# Side-chain changes in a minibinder against methyltransferase NNMT/PNMT/TEMT

The target was the methyltransferase NNMT/PNMT/TEMT.

Target sequence: MNADVSWAAFDPIAYVDHNYRDLQAEDAEILSIIRDHFGDHFPRRAGRPVTGIDVGAGANLYPALAMLPWCDEITLFERSSANVRYLRSQVAAYDGNWDQFWRVLCKKEAYGALDMDPRARFRDVVGVQAGDLFDLVQHEGRWSMGTMFFVAESMTSSRAEFDRGVECFLRALAPGAPFAAAFMEHSKGYHAGEHFFPACDVGEEEVSASLERFTDDFTSVRLKSSAAVRDGYSGMIVAYGRRNSDSRIPLLGG

Starting binder sequence: MKYEDMTEEDKDEVSQAFFDRMKEIAEENEGNEEKLEAERKVLNYLMSLPDKEMIEILNDYMAQ

The two are predicted to dock like this:
């Protein structure tokens, strides 16, 4: 498991400048998908407490922005202390590079018609919790909605641990809760500082098999990346739906 | 406490306290775009520094 990686040399600002300074076409497409999914779910739910979680948030605010109008509280769940510090700095006053992501969200009427200041709301409802994906076993049914982007396949090269990570994420959500998740398709691994770490090699079949254990129905969309093959993965898989309505799925592998 | 005597937990506690204070300041200045932009620039500058230098600044600020 990649949990023993030293992140001391990781630089969240450099990572943000490289990946999120400009809104990439792939991220805009993912954001539009999750915007539409969540916006269709929540347009008539005023006044009811809703709690959201972004699992493995990293140095990325856009999943939280997609949940922002719908939640009374959002938890950014992140294991890296460097990323936790970055996220906390952004909760106070997030930088202007994130405005282009909010603009994409606002193209849907459910977001665009809201009369709110996203920075003031982000400050008001978003908090950061340090923790590892597998720690979510302690929080079954805790959140009313959630996201997990590029986490389970990046934490390990083990298929069993990938499936366990997906389980931990979905079981942390209340029965019937809407979710969105994204995965690197057929990732060969990644670098953290000077160290290379293998990832779990998953495609649509593996992702679907893992998700279907905890959902009654979901949609899976494969997205191309113009540089995906040369970056050690063949594309991205975005899956969205709802956690199943009860706990009839076996907890053991049989 | 000197940086080299700080555990990772000590560093996390100092940074948590600092960013909680920055959040309070942003709340106090809601509607004051000039002050909010100044705070945003300070935060981005701090996050661009080497870890030791950043933590020392945060620690000095919180000791005042």
């Amino acid at each position: 498991m990649n949990a023993d990686v030293s992140w001391a040399a990781f630089d969240p600002i450099a990572y943000v400048d490289h990946n999120y300074r400009d809104l990439q076409a792939e991220d805009a497409e993912i954001l539009s998908i999750i915007r539409d999914h969540f916006g269709d779910h929540f347009p008539r739910r005023a006044g009811r407490p809703v709690t959201g979680i972004d699992v493995g948030a990293g140095a990325n605010l856009y999943p939280a922005l997609a949940m922002l109008p719908w939640c009374d509280e959002i938890t950014l769940f992140e294991r890296s202390s460097a990323n936790v510090r970055y996220l906390r700095s952004q909760v106070a006053a997030y930088d202007g590079n994130w405005d282009q992501f909010w603009r994409v969200l606002c193209k849907k009427e459910a977001y665009g018609a809201l009369d709110m200041d996203p920075r003031a709301r982000f400050r008001d409802v978003v908090g950061v919790q340090a923790g590892d994906l597998f720690d979510l076993v302690q929080h079954e049914g805790r959140w009313s909605m959630g996201t997990m982007f590029f986490v389970a396949e990046s934490m390990t090269s083990s298929r069993a641990e990938f499936d366990r990570g997906v389980e931990c994420f979905l079981r942390a959500l209340a029965p019937g809760a809407p979710f969105a998740a994204a995965f690197m398709e057929h990732s060969k691994g990644y670098h953290a500082g000077e160290h290379f770490f293998p990832a779990c090699d998953v495609g649509e079949e593996e992702v679907s098999a893992s998700l279907e254990r905890f959902t009654d129905d979901f949609t899976s969309v494969r997205l191309k990346s113009s540089a995906a093959v040369r970056d050690g993965y063949s594309g991205m898989i975005v899956a969205y739906g709802r956690r199943n309505s009860d706990s009839r799925i076996p907890l053991l592998g049989g | 406490m000197k940086y080299e005597d700080m555990t990772e937990e000590d560093k996390d506690e100092v940074s948590q306290a600092f960013f909680d204070r920055m959040k309070e300041i942003a709340e106090e200045n809601e509607g004051n775009e000039e002050k909010l932009e100044a705070e945003r620039k300070v935060l981005n500058y701090l996050m661009s520094l080497p870890d030791k230098e950043m933590i020392e600044i945060l620690n000095d600020y919180m000791a005042q």

All structures and binding effects were computed predictions, with none measured by experiment.

## Design 1: E27->S

Binder residue E27, in helix 1, only grazed the target's R123. The E27->S change was predicted to boost affinity for the target.

S27 formed a hydrogen bond to R123. Although glutamate offers a complementary charge, the short serine probably placed its oxygen where the arginine could use it more readily. This design replaced the starting sequence as the incumbent, the best so far and the basis for further changes.

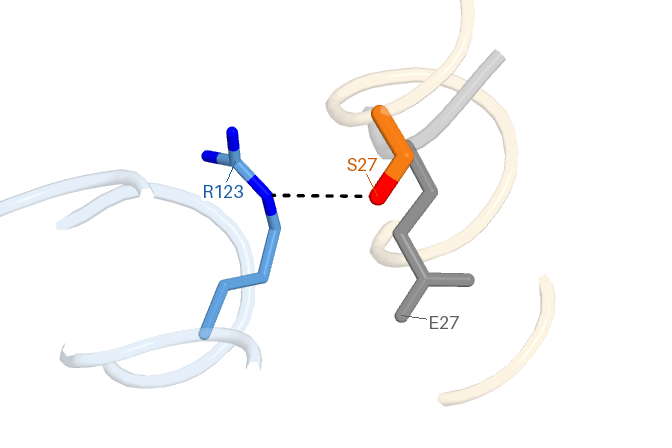
E27->S beside target R123, with the old side chain in gray, the new one in orange and target residues in blue. In every panel, a dashed line is a polar contact in that particular model; the text goes by what most predictions agree on, which may be fewer bonds.

## Design 2: K11->R + A26->N

Both changes lay in binder helix 1, where K11 brushed target R85 and A26 rested against target R123. Computed against the incumbent, the pair was negative for binding.

R11 made no lasting contact with the target, while N26 traded the packing on R123 for a hydrogen bond to the backbone of target A92. A polar amide may have suited this spot less well than a methyl group, but the effects of the two changes could not be separated. Neither was kept.

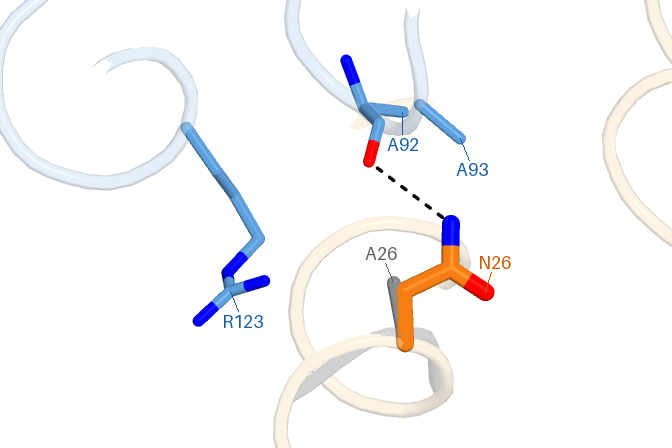
A26->N with target residues A92, A93 and R123.

## Design 3: M22->I

M22, in binder helix 1, made only marginal contact with target A92. With M22->I, the binder's modelled hold on the target loosened.

I22 packed against A92, but binder N44 lost its packing on target D95. Isoleucine branches close to the backbone and is less adaptable than methionine, so it may have gained its local contact by displacing helix 2. The incumbent retained M22.

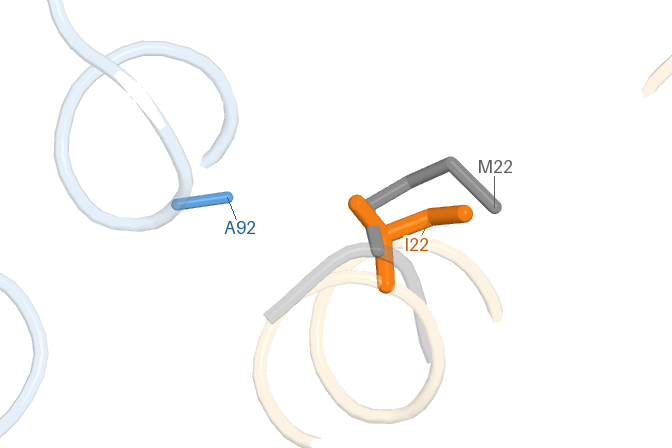
M22->I next to target A92.

## Design 4: Q16->E

Q16, in binder helix 1, lay against target R88. For Q16->E, binding was expected to rise sharply.

E16 packed on the same arginine. Glutamate has nearly the shape of glutamine but carries a negative charge, so attraction to R88 was the likely source of the gain. Later models that retained E16 supported this reading by showing a salt bridge between the two. The design became the incumbent.

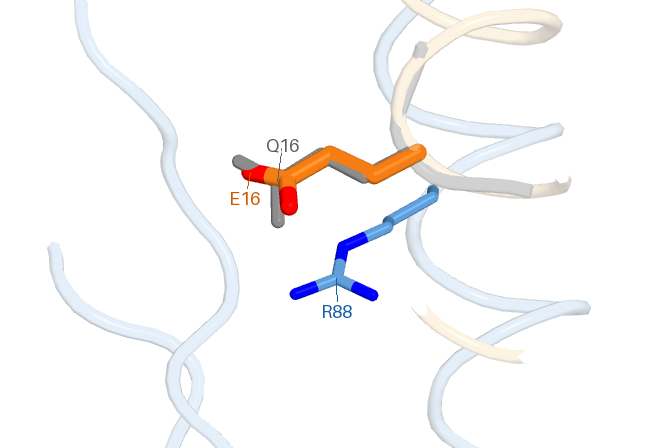
Q16->E next to target R88.

## Design 5: E39->L

E39, in binder helix 2, had no stable contact with the target. The predicted consequence of E39->L for complex formation was a gain.

L39 packed against target A93. An alanine side chain offers only a small nonpolar surface, which leucine probably covered more favorably than a charged glutamate could. The change joined S27 and E16 in the incumbent.

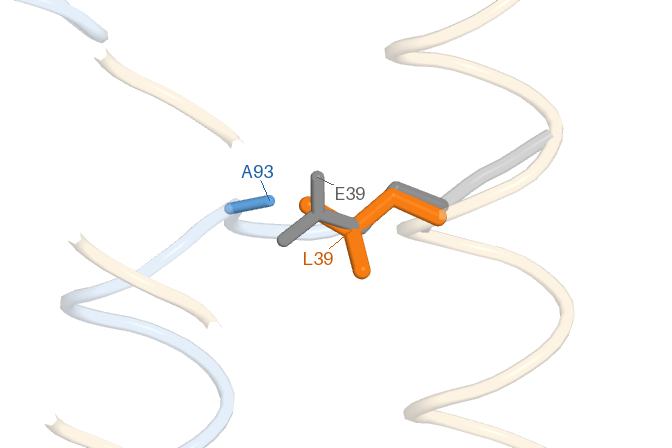
E39->L next to target A93.

## Design 6: A26->I

The small A26 of binder helix 1 sat against target R123. The A26->I change was predicted to compromise affinity severely.

I26 touched both A92 and R123 of the target, but contacts farther along the helix suffered. Binder D12 and E16 lost their salt bridges to target R85 and R88, respectively, and binder F19 no longer packed on R85. The added bulk probably levered helix 1 out of position, and the change was discarded.

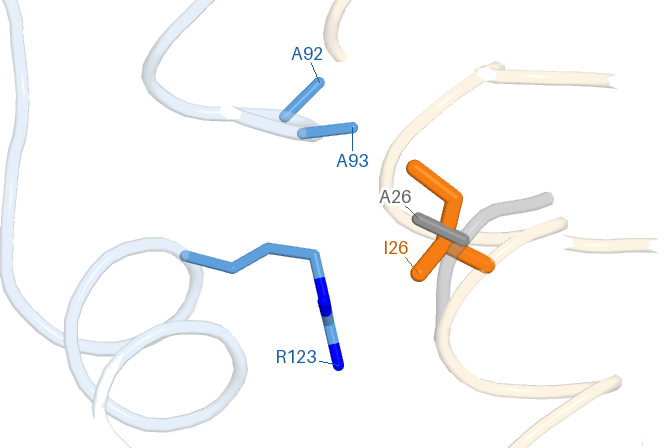
A26->I with target residues A92, A93 and R123.

## Design 7: F19->D + A26->Q

In binder helix 1, F19 lay across target R85, R88 and S89, while A26 contacted target R123. Relative to the incumbent, the computed outcome was strongly negative for binding.

The binder could not be placed on the target with confidence, so no new contacts could be assigned. Aspartate might seem a natural partner for two arginines, but it cannot replace the broad packing surface of a ring. Crowding by the larger Q26 may also have contributed. The incumbent stood.

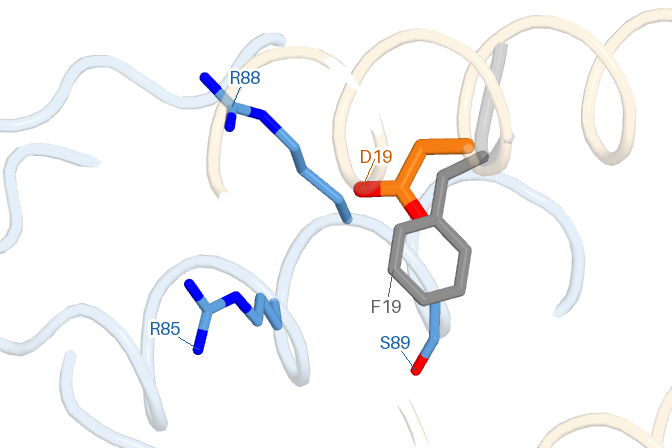
F19->D with target R85, R88 and S89, shown with the variant laid onto the earlier design's pose.

## Design 8: F19->L

This design changed only binder F19, the ring that covered target R85, R88 and S89. With F19->L, the predicted hold on the target loosened greatly.

Again, no reliable binding arrangement emerged. Because leucine is also hydrophobic, the result suggested that nonpolar character alone was insufficient. The site probably needed the size and flat face of phenylalanine, which can lie along arginine side chains. F19 was retained.

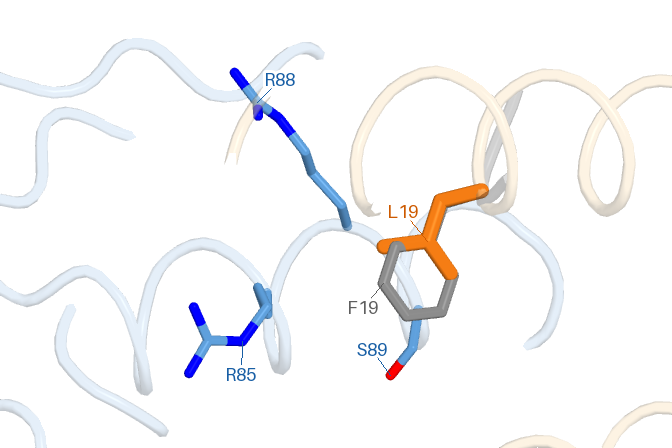
F19->L with target residues R85, R88 and S89.

## Design 9: E30->K + R40->F

E30, in a binder loop, formed a salt bridge with target R123 while lying near the like-charged target D117. R40, in binder helix 2, packed against target A93, Y94 and R119, despite sharing the positive charge of R119. For the pair, binding was expected to fall steeply.

The modelled complex was too uncertain to yield contacts. Each change removed a possible repulsion, but K30 put a positive charge where R123 had found an acidic partner, and F40 replaced a long, flexible chain with a rigid ring. Either could have been responsible, and both were dropped.

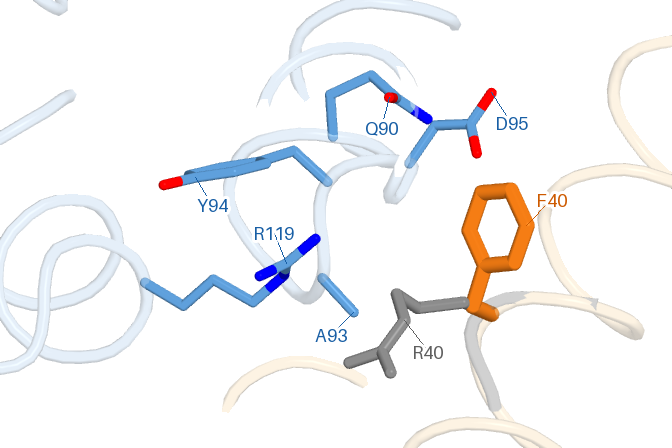
R40->F with target residues Q90, A93, Y94, D95 and R119.

## Design 10: A26->F + L43->I

Binder A26, in helix 1, rested on target R123, and binder L43, in helix 2, on target S89. The computed consequence for complex formation was a large loss.

F26 reached target A92, A93 and R123, whereas I43 scarcely met S89. Binder E8 gained a hydrogen bond to target S81, and binder D12 switched its salt bridge from target R85 to R88. Binder F19 and L39 lost their packing on R85 and A93, respectively. This pattern suggested a shifted binder, consistent with crowding at position 26, although I43 may have shared the blame. The incumbent was unchanged.

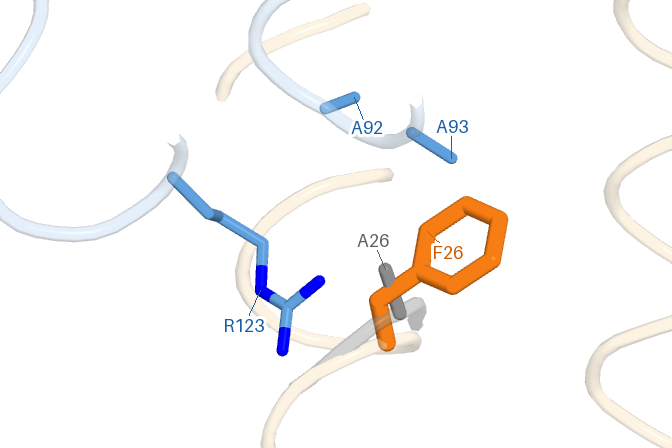
A26->F with target residues A92, A93 and R123.

## Design 11: K23->Y

K23, in binder helix 1, packed against target A92 and R123 and donated a hydrogen bond to the R123 backbone. The K23->Y change greatly reduced the predicted affinity.

Y23 kept only the packing on R123, and binder S27 also lost its hydrogen bond to that residue. Lysine's slender chain and terminal amine apparently fitted a space that the stiff ring could not occupy without disturbing its neighbors. K23 stayed.

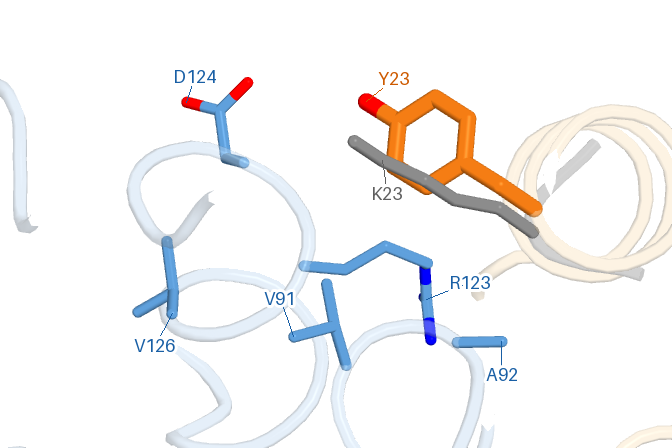
K23->Y with target residues V91, A92, R123, D124 and V126.

## Design 12: F19->Q + L43->Y

Binder F19 and L43 met target S89 from helices 1 and 2, with F19 also covering target R85 and R88. Computed against the incumbent, the combination was strongly unfavorable for binding.

No dependable pose was obtained, so contacts could not explain the result. Loss of the F19 ring was a plausible cause, given design 8, but the bulkier Y43 may have added a penalty of its own. Neither change was carried forward.

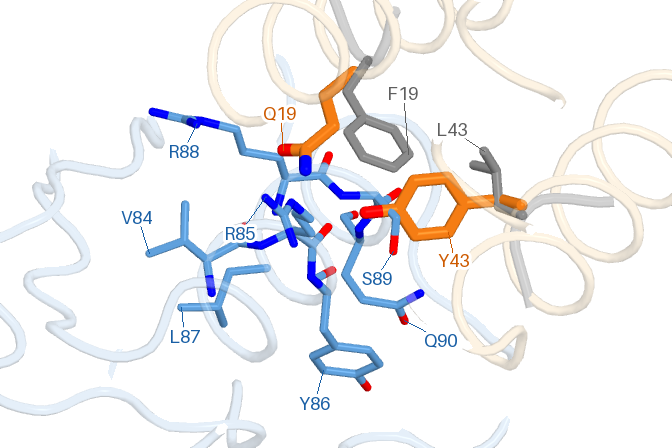
F19->Q + L43->Y with target residues V84 through Q90, shown with the variant laid onto the earlier design's pose.

## Design 13: D51->E + L58->M

In binder helix 3, D51 formed a salt bridge with target R85, while L58 had no persistent target contact. With D51->E + L58->M, the modelled hold on the target tightened.

E51 preserved the salt bridge, and M58 likewise found no steady partner. Binder K23 lost its hydrogen bond to the target R123 backbone, but binder E30 was no longer close to the like charge of target D117. The longer glutamate may have reached R85 more comfortably, although an indirect effect of M58 could not be excluded. Both changes entered the incumbent.

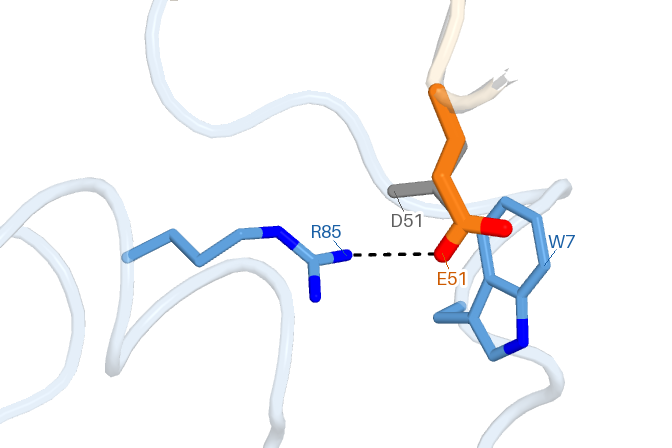
D51->E with target residues W7 and R85.

## Design 14: S15->Y

S15, in binder helix 1, was tucked against target R85. For S15->Y, binding was expected to fall substantially.

Y15 still packed on R85, and binder D12 gained a salt bridge to target R88. However, binder E16 lost both its packing and its salt bridge with R88, and binder R40 lost its packing on target R119. The large ring probably forced a rearrangement that cost more than it returned. The incumbent kept S15.

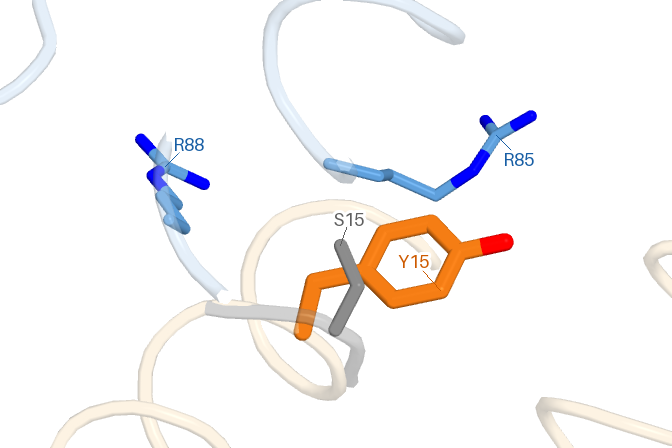
S15->Y with target residues R85 and R88.

## Design 15: M47->R

M47, in binder helix 2, nestled among target I13, R85, Y86 and S89. The predicted consequence of M47->R for complex formation was a heavy loss.

R47 packed on target Y86, S89 and Q90 and hydrogen-bonded to the side chain and backbone of S89, but left I13 and R85. Binder E8 gained a salt bridge to R85, and binder L43 replaced L39 against target A93. Meanwhile, binder E16 lost its salt bridge to target R88, and binder F19 came off R85. The new polar contacts probably could not compensate for putting a positive charge in a partly nonpolar site beside R85. The change was rejected.

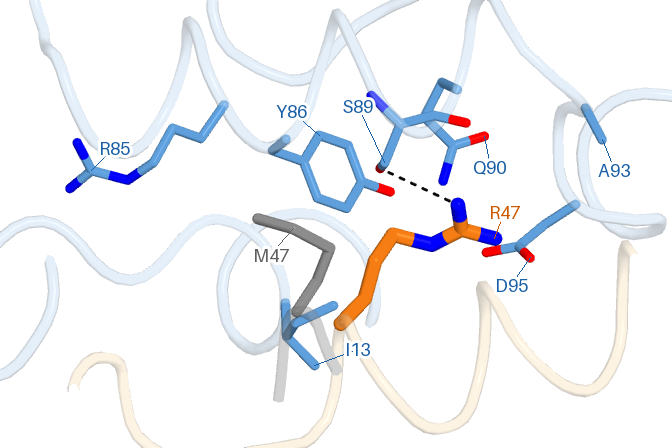
M47->R with target residues I13, R85, Y86, S89, Q90, A93 and D95.

## The final design and the target's preferences

Design 13 was the best overall. It carried Q16->E + E27->S + E39->L + D51->E + L58->M, had a confidently modelled interface, and was predicted to bind far better than the starting design.

Final binder sequence: MKYEDMTEEDKDEVSEAFFDRMKEIASENEGNEEKLEALRKVLNYLMSLPEKEMIEIMNDYMAQ

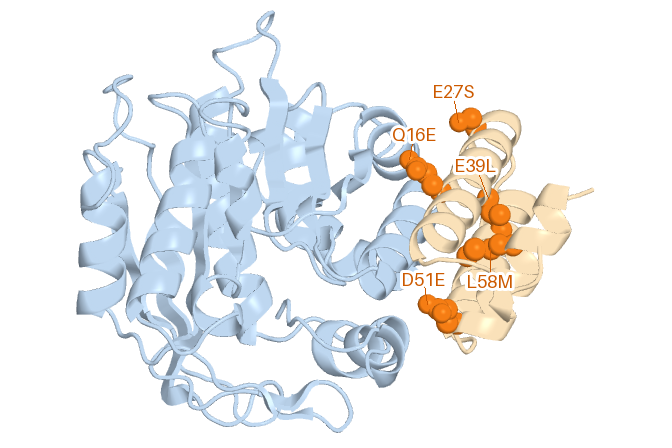
The whole final complex, with the target in pale blue, the binder in pale orange and side chains that differ from the start as orange spheres.

The predictions favored a binder with an aromatic F19 across target R85, R88 and S89, and a flexible, nonpolar M47 reaching target I13 and Y86. Binder L43 and L39 extended this packing to target S89 and A93. Around these residues, binder acids E16, E51 and E30 paired with target R88, R85 and R123, respectively, with the clearest evidence for E16. Near R123, the favored binder residues were a slender K23, a small A26 and a short, hydrogen-bonding S27. Binder R40 and N44 contacted the target loop from A93 to D95, although neither was changed alone.

The predictions argued against removing the ring at binder position 19, adding bulk at 15 or 26, or placing isoleucine at 22, tyrosine at 23 or arginine at 47. They favored side chains that complemented the target while leaving the existing packing and salt bridges at R85 and R88 intact.